Mutating a nanobody against an OmpR/PhoB-type domain

The target was an OmpR/PhoB-type domain-containing protein from Micromonospora acroterricola.

Target sequence: MREFELLHLLMLHARRVVTRHQINRLLWSGEGDASNSLNVHIRRLRRRLGDNLRKPSIIVSVRGMGYRLDPP

Starting nanobody, numbered sequentially: QVQLQESGGGLVQAGGSLRLSCAASGNVWHLFYMGWYRQAPGKEREFVAAINREFFTIYADSVKGRFTISRDNAKNTVYLQMNSLKPEDTAVYYCASVPIRYWGQGTQVTVSS

Predicted complex (target, then binder):
């Protein structure tokens, strides 16, 4: 279920960066950076969407900030 | 509260087509996202397709090129056009909205070989 919540947040802000802080506030009530859990969910979403895990083009990592969903 | 009603499921032969509908009612002014999910017997519910209010769409890899999601905001309805159906598409299909506790009752899709 957290994976679906993450997908929904990224889709609400499609083509805009969603910061790790925003994600943590939604998914973990602002309890700090849960980067290991976030990385797992992002990898699962990329696999589900058929994204390239080495060179993602659908769920793009934005260095030092967070993630952006770029609809194909 | 929002209520979601799926329809359009049924029995179809492999290679066939179905169109699912998800009608939303209640306090619907804040429906920014509508999505389709499915659950086959003995499996976890999985993502199929979604559309946001700006009409951006995204699909699970397993349905790309075969399924098309669309929305009609005047009717508060989301559609899933399913073409080139395969037996592995057999499942109960659910629509959902944000927050993800608004689920429909599901509609059965059965694809026979």
């Amino acid at each position: 279920m957290r994976e679906f919540e993450l997908l929904h947040l990224l889709m609400l802000h499609a083509r805009r960066v969603v910061t790790r802080h925003q994600i943590n506030r939604l998914l973990w009530s602002g309890e700090g950076d849960a980067s290991n859990s976030l990385n797992v969910h992002i990898r699962r979403l990329r696999r589900r969407l058929g994204d390239n895990l080495r060179k993602p083009s659908i769920i793009v990592s934005v260095r030092g900030m967070g993630y952006r969903l770029d609809p194909p | 509260q929002v209520q979601l009603q799926e329809s359009g499921g049924g029995l179809v032969q492999a290679g066939g087509s179905l169109r699912l509908s998800c009608a939303a009612s209640g306090n619907v002014w804040h429906l920014f996202y509508m999505g389709w999910y499915r659950q086959a017997p003995g499996k976890e519910r999985e993502f199929v397709a979604a559309i946001n209010r700006e009409f951006f769409t995204i699909y699970a890899d397993s349905v790309k090129g075969r399924f098309t999601i669309s929305r009609d905001n005047a009717k508060n309805t989301v559609y899933l056009q399913m073409n080139s159906l395969k037996p592995e598409d057999t499942a109960v299909y659910y629509c959902a909205s944000v927050p993800i506790r608004y689920w429909g009752q599901g509609t059965q899709v059965t694809v026979s070989s």

All structures and changes in binding described here were predicted, and none was measured.

The first candidate, N52A+Y59S, was strongly disfavored by the calculation against the starting nanobody, which served as the reference. In CDR2, N52 had hydrogen-bonded to the backbone of target M11, while Y59 only grazed target L49. The variant could not be placed reliably on the target. Alanine's side chain cannot form that bond, a plausible cost, though the mutations were not tested separately.

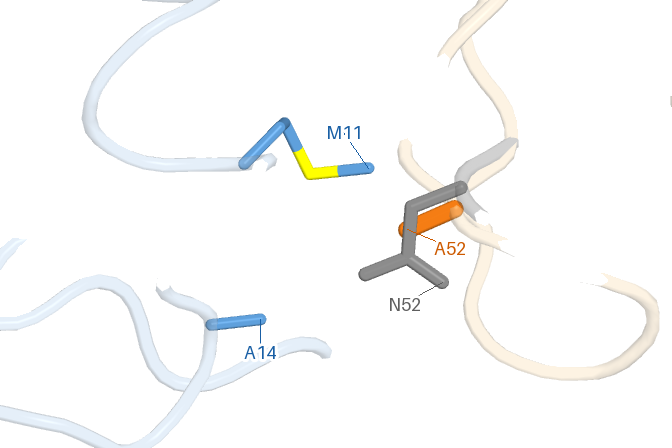
N52A near target M11 and A14, overlaid on the reference pose, with the old side chain gray, the new one orange and target residues blue. These views use one predicted model apiece and draw its polar contacts as dashes; the text counts only contacts that most of the models share.

T57V+I58F ranked far lower and gave no dependable binding geometry. Nanobody T57 had skimmed target P71 and P72, and its neighbor I58 had rested against target M11 and L49. A rigid aromatic ring may fit poorly between those hydrophobic side chains.

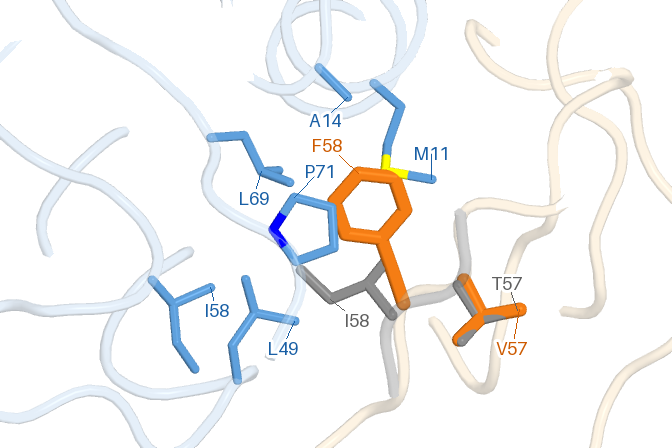
I58F and T57V overlaid on the reference pose, near target M11, L49 and L69.

F32M+Y33V+I58G was expected to reduce affinity sharply, and its position on the target was uncertain. In CDR1, F32 had contacted target L12, while Y33 lay against target H8 and M11 and hydrogen-bonded to H8. Shrinking Y33 and removing the side chain of nanobody I58 may have left too little surface around M11.

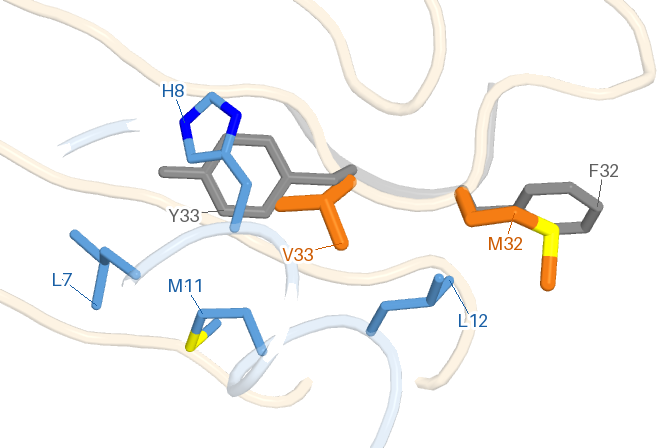
Y33V and F32M beside target H8, M11 and L12.

With F56D+I58W, the modelled interface deteriorated so badly that no trustworthy complex emerged. Nanobody F56 had covered target A14, R15 and P71. Aspartate might in principle pair with R15, but it offers little nonpolar surface, and tryptophan may have crowded position 58.

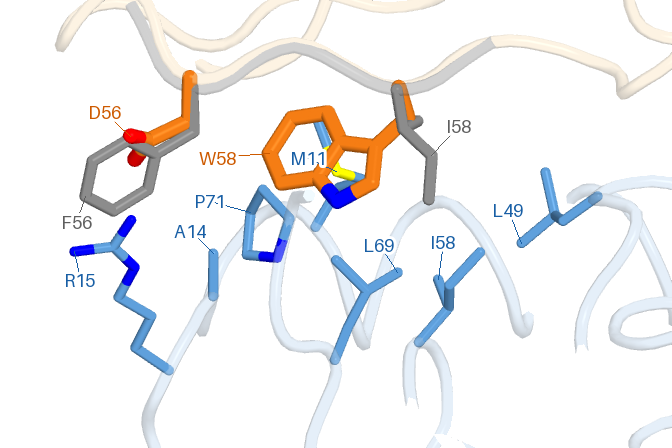
I58W and F56D overlaid on the reference pose, near target M11, R15, L49 and P71.

The calculation heavily disfavored W29L+I58E+I100Y, leaving the binding mode unresolved. Nanobody W29 had no lasting contact to lose, but I100 in CDR3 had nestled against target F4, E5 and H8. A larger ring there, or a charge at position 58 beside hydrophobic target M11 and L49, could have been responsible.

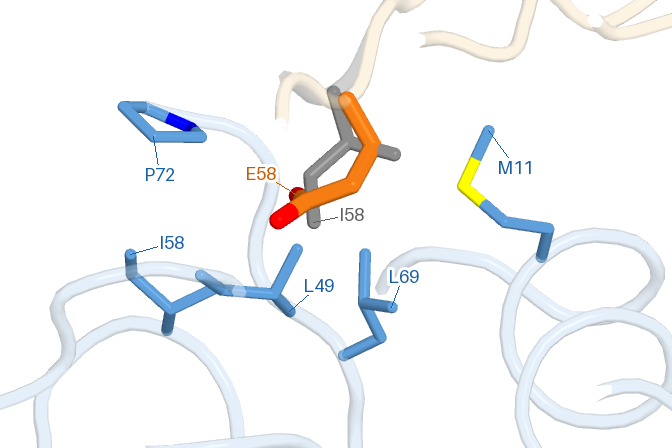
I58E overlaid on the reference pose, near target M11, L49 and L69.

Y33I+I100G ranked lower. Isoleucine at 33 touched target H8, M11 and L12 but could not make tyrosine's hydrogen bond, and glycine at 100 gave up the contacts with target F4, E5 and H8. Target R48 also lost its salt bridge to framework E46 and its contacts with framework F47 and A60, suggesting a wider shift in the fit.

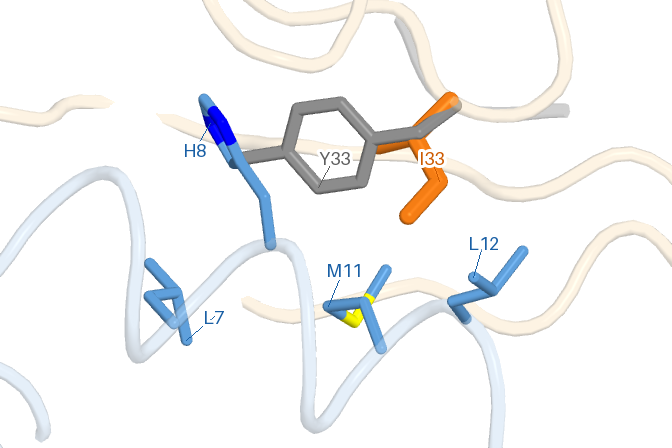
Y33I beside target H8, M11 and L12.

For F32W+N52L+I58F, predicted affinity fell steeply, and no credible pose was found. The candidate enlarged the residue facing target L12, removed the hydrogen bond to the backbone of target M11 and again put a ring at position 58. The damage could not be assigned to any one mutation.

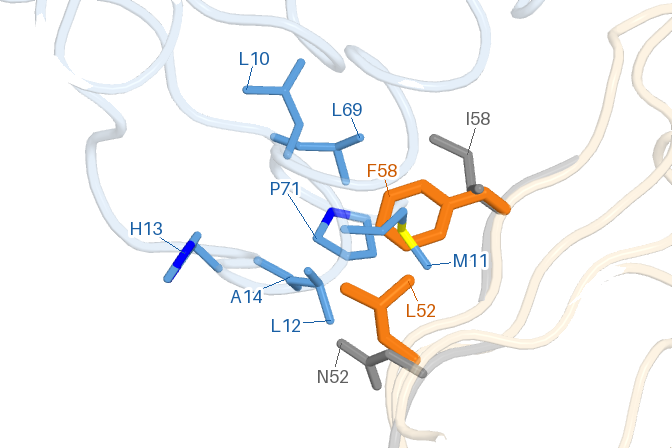
I58F and N52L overlaid on the reference pose, near target M11, A14 and L69.

The modelled interface deteriorated with A50I+T57Y. In CDR2, A50 had only brushed target M11, whereas isoleucine pressed against both L7 and M11. Tyrosine at 57 stayed peripheral. Meanwhile, nanobody F32 lost target L12, Y33 lost its hydrogen bond, and the E46 salt bridge broke. The local gain apparently came at the expense of contacts elsewhere.

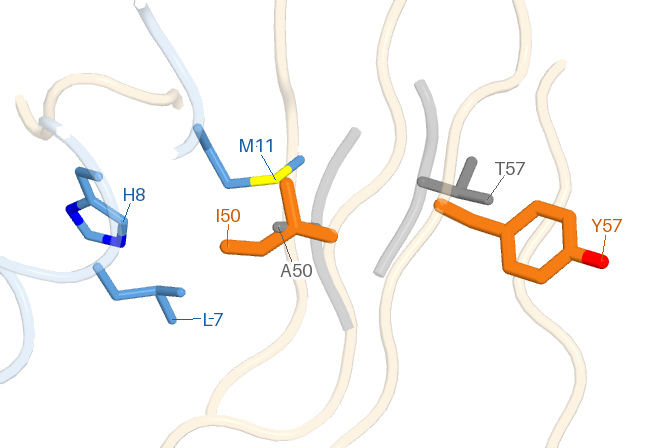
A50I and T57Y, with target L7, H8 and M11.

Y33L+I58M was expected to reduce affinity. Leucine stayed against target H8 and M11, without the hydrogen bond. The long, flexible methionine kept target M11 and L49 and also reached target I58, L69, P71 and P72. Yet nanobody F32 lost target L12, and nanobody E46 and F47 lost target R48, so the broader reach did not yield a better design.

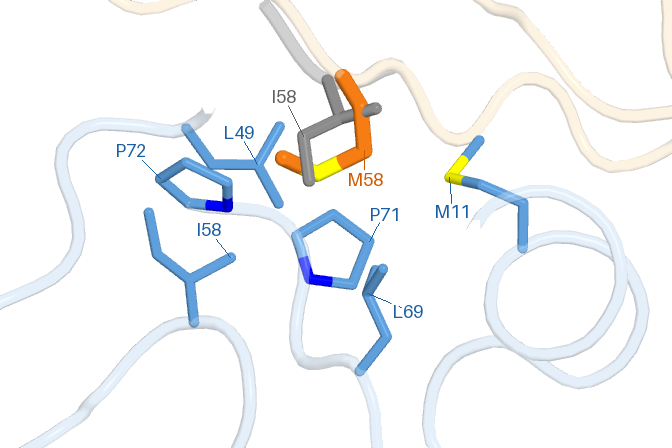
I58M among target M11, L49, I58, L69, P71 and P72.

Y33G+A50F+F56Y ranked about level with the reference and was not kept. Glycine at 33 left target H8 and M11, but phenylalanine at 50 took up both, suggesting that one ring stood in for the other. Tyrosine at 56 preserved the contacts with target A14, R15 and P71. Framework F47 and W103 lost touch with target R48 and M1, respectively.

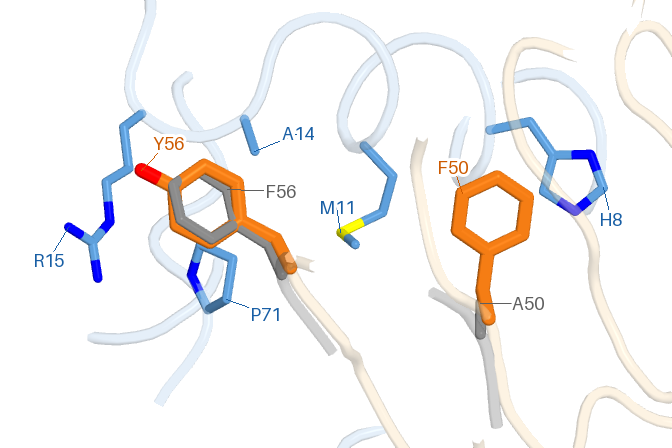
F56Y and A50F, with target H8, M11, A14, R15 and P71.

A50G+T57V+I58L was favored by the calculation and became the new reference. Leucine contacted target M11 and L49 as isoleucine had, while positions 50 and 57 remained marginal. Nanobody Y33 even lost its hydrogen bond, and F47 its contact with target R48. The contacts did not explain the gain, although leucine, which branches farther from the backbone, may have fitted more comfortably.

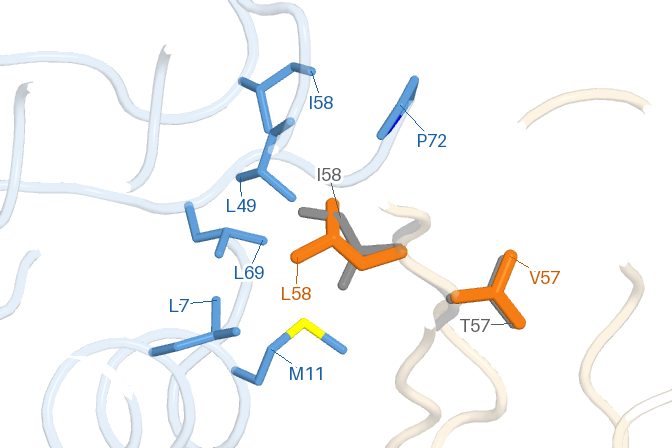
I58L and T57V, with target M11, L49, L69 and P72.

Against this reference, Y33H+G50K+S97W ranked much lower, with no reliable placement. Histidine made the ring facing target H8 and M11 smaller and more polar, and lysine brought a charge beside M11. Tryptophan added bulk in CDR3, where S97 had only skirted target H8.

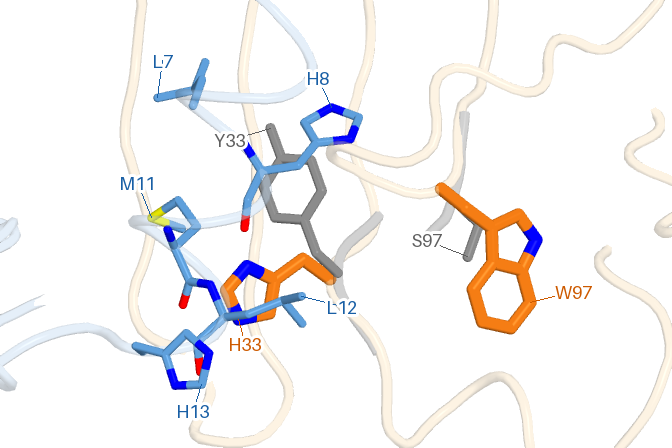
Y33H and S97W overlaid on the reference pose, near target H8, M11 and L12.

Y33R+L58I+S97R was predicted to reduce affinity greatly and produced no convincing complex. Restoring isoleucine was an unlikely sole cause, since the starting nanobody had docked with it. The arginines were more suspect, replacing a ring against target H8 and M11 and a small serine near H8 with long, positively charged side chains.

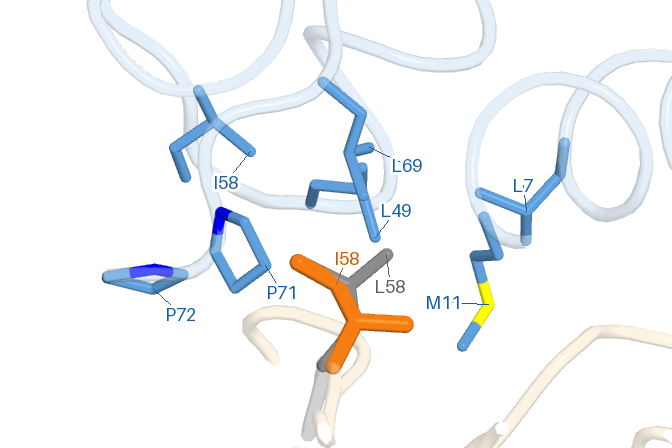
L58I near target M11, L49 and L69.

The calculation disfavored L31I+Y33D+S97N. Nanobody position 31 made no persistent contact with either side chain, and asparagine at 97 lost serine's light touch on target H8. Aspartate at 33 hydrogen-bonded to the backbone of target L12 but abandoned H8 and M11, probably a poor exchange for tyrosine's broad surface.

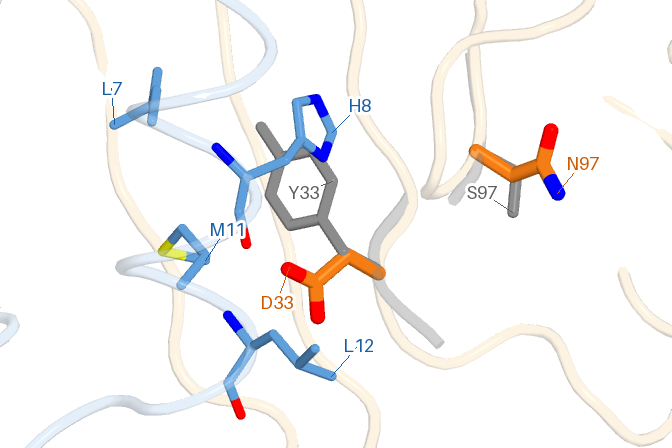
Y33D and S97N, with target H8, M11 and L12.

I51K+F56Y+V98I ranked far lower, and its pose could not be established. Tyrosine at 56 had already appeared in a level candidate, which pointed toward the other mutations. Lysine put a charge where nanobody I51 had grazed target M11 and might have disturbed CDR2, while isoleucine enlarged V98, which sat against target H8.

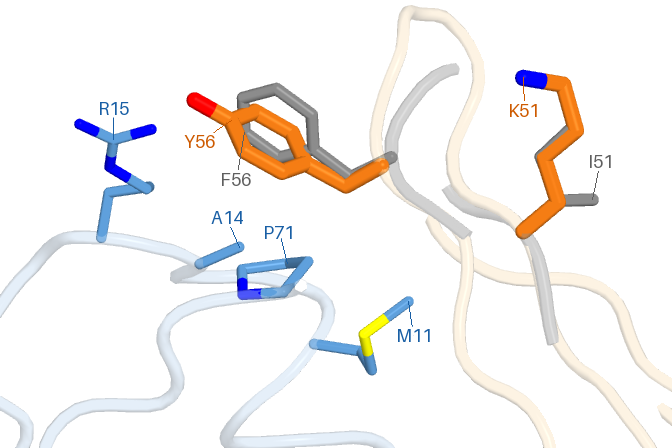
F56Y and I51K overlaid on the reference pose, near target M11, A14, R15 and P71.

The modelled interface improved with F32G+F56L, which became the reference. Nanobody F32 had by now been only lightly touching target L12, as glycine also did. Leucine at 56 retained target R15 and P71 while releasing A14. Neither ring seemed necessary, but the contacts did not show why the pair helped or which mutation mattered more.

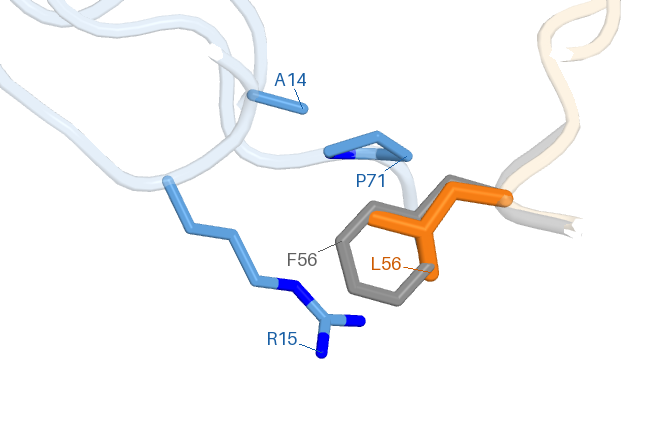
F56L beside target A14, R15 and P71.

N52D+S97R+I100L was strongly disfavored by the calculation. Unlike asparagine, aspartate has no side-chain NH to donate, and the hydrogen bond to the backbone of target M11 disappeared. Arginine at 97 found no stable partner, and leucine at 100 kept target F4 and E5 but lost H8. Nanobody L56 also slipped off target R15.

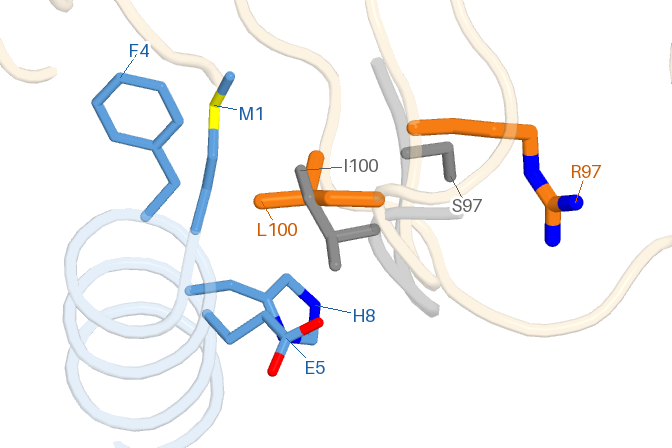
I100L and S97R, with target M1, F4, E5 and H8.

The best design therefore carried F32G+A50G+T57V+F56L+I58L. It ranked far higher than the starting nanobody and had a confidently predicted interface.

Final nanobody: QVQLQESGGGLVQAGGSLRLSCAASGNVWHLGYMGWYRQAPGKEREFVAGINREFLVLYADSVKGRFTISRDNAKNTVYLQMNSLKPEDTAVYYCASVPIRYWGQGTQVTVSS

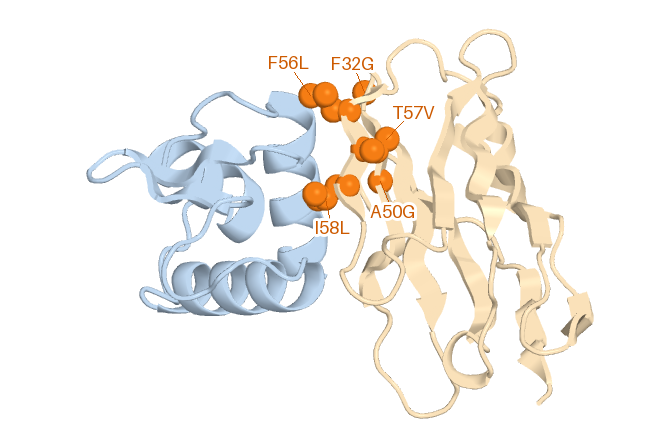
The final complex, with the target pale blue, the nanobody pale orange and side chains that differ from the start shown as orange spheres.

The predictions favor a binder that covers the target's helical F4, L7, H8, M11, L12 and L49 with mostly nonpolar side chains. In the final model, nanobody Y33 spanned H8, M11 and L12, with V98 alongside and I100 against F4, E5 and H8. Nanobody L58 met target M11, L49 and L69, while L56 met R15 and P71. Position 52 appears to need a hydrogen-bond donor such as asparagine for the M11 backbone.

The unmutated framework carried much of the rest. Its Y37, R45 and W103 contacted target F4, with Y37 also hydrogen-bonding to H8, and F47 lay against target L7 and L49. Nanobody E46 formed a salt bridge with target R48, while D61 and K64 hydrogen-bonded to the backbone of R48 and L49, respectively.

Because mutations always came in groups, preferences at single positions remain inferences. The predictions favor leucine at 56 and 58, little bulk at 32 and 97, and an aromatic ring over target H8 and M11, supplied by Y33 with a small residue at 50, or about as well by F50 with glycine at 33. They argue against rings or glycine at 58, new charges around target H8 and M11, and extra local contacts that come at the cost of the salt bridge to target R48.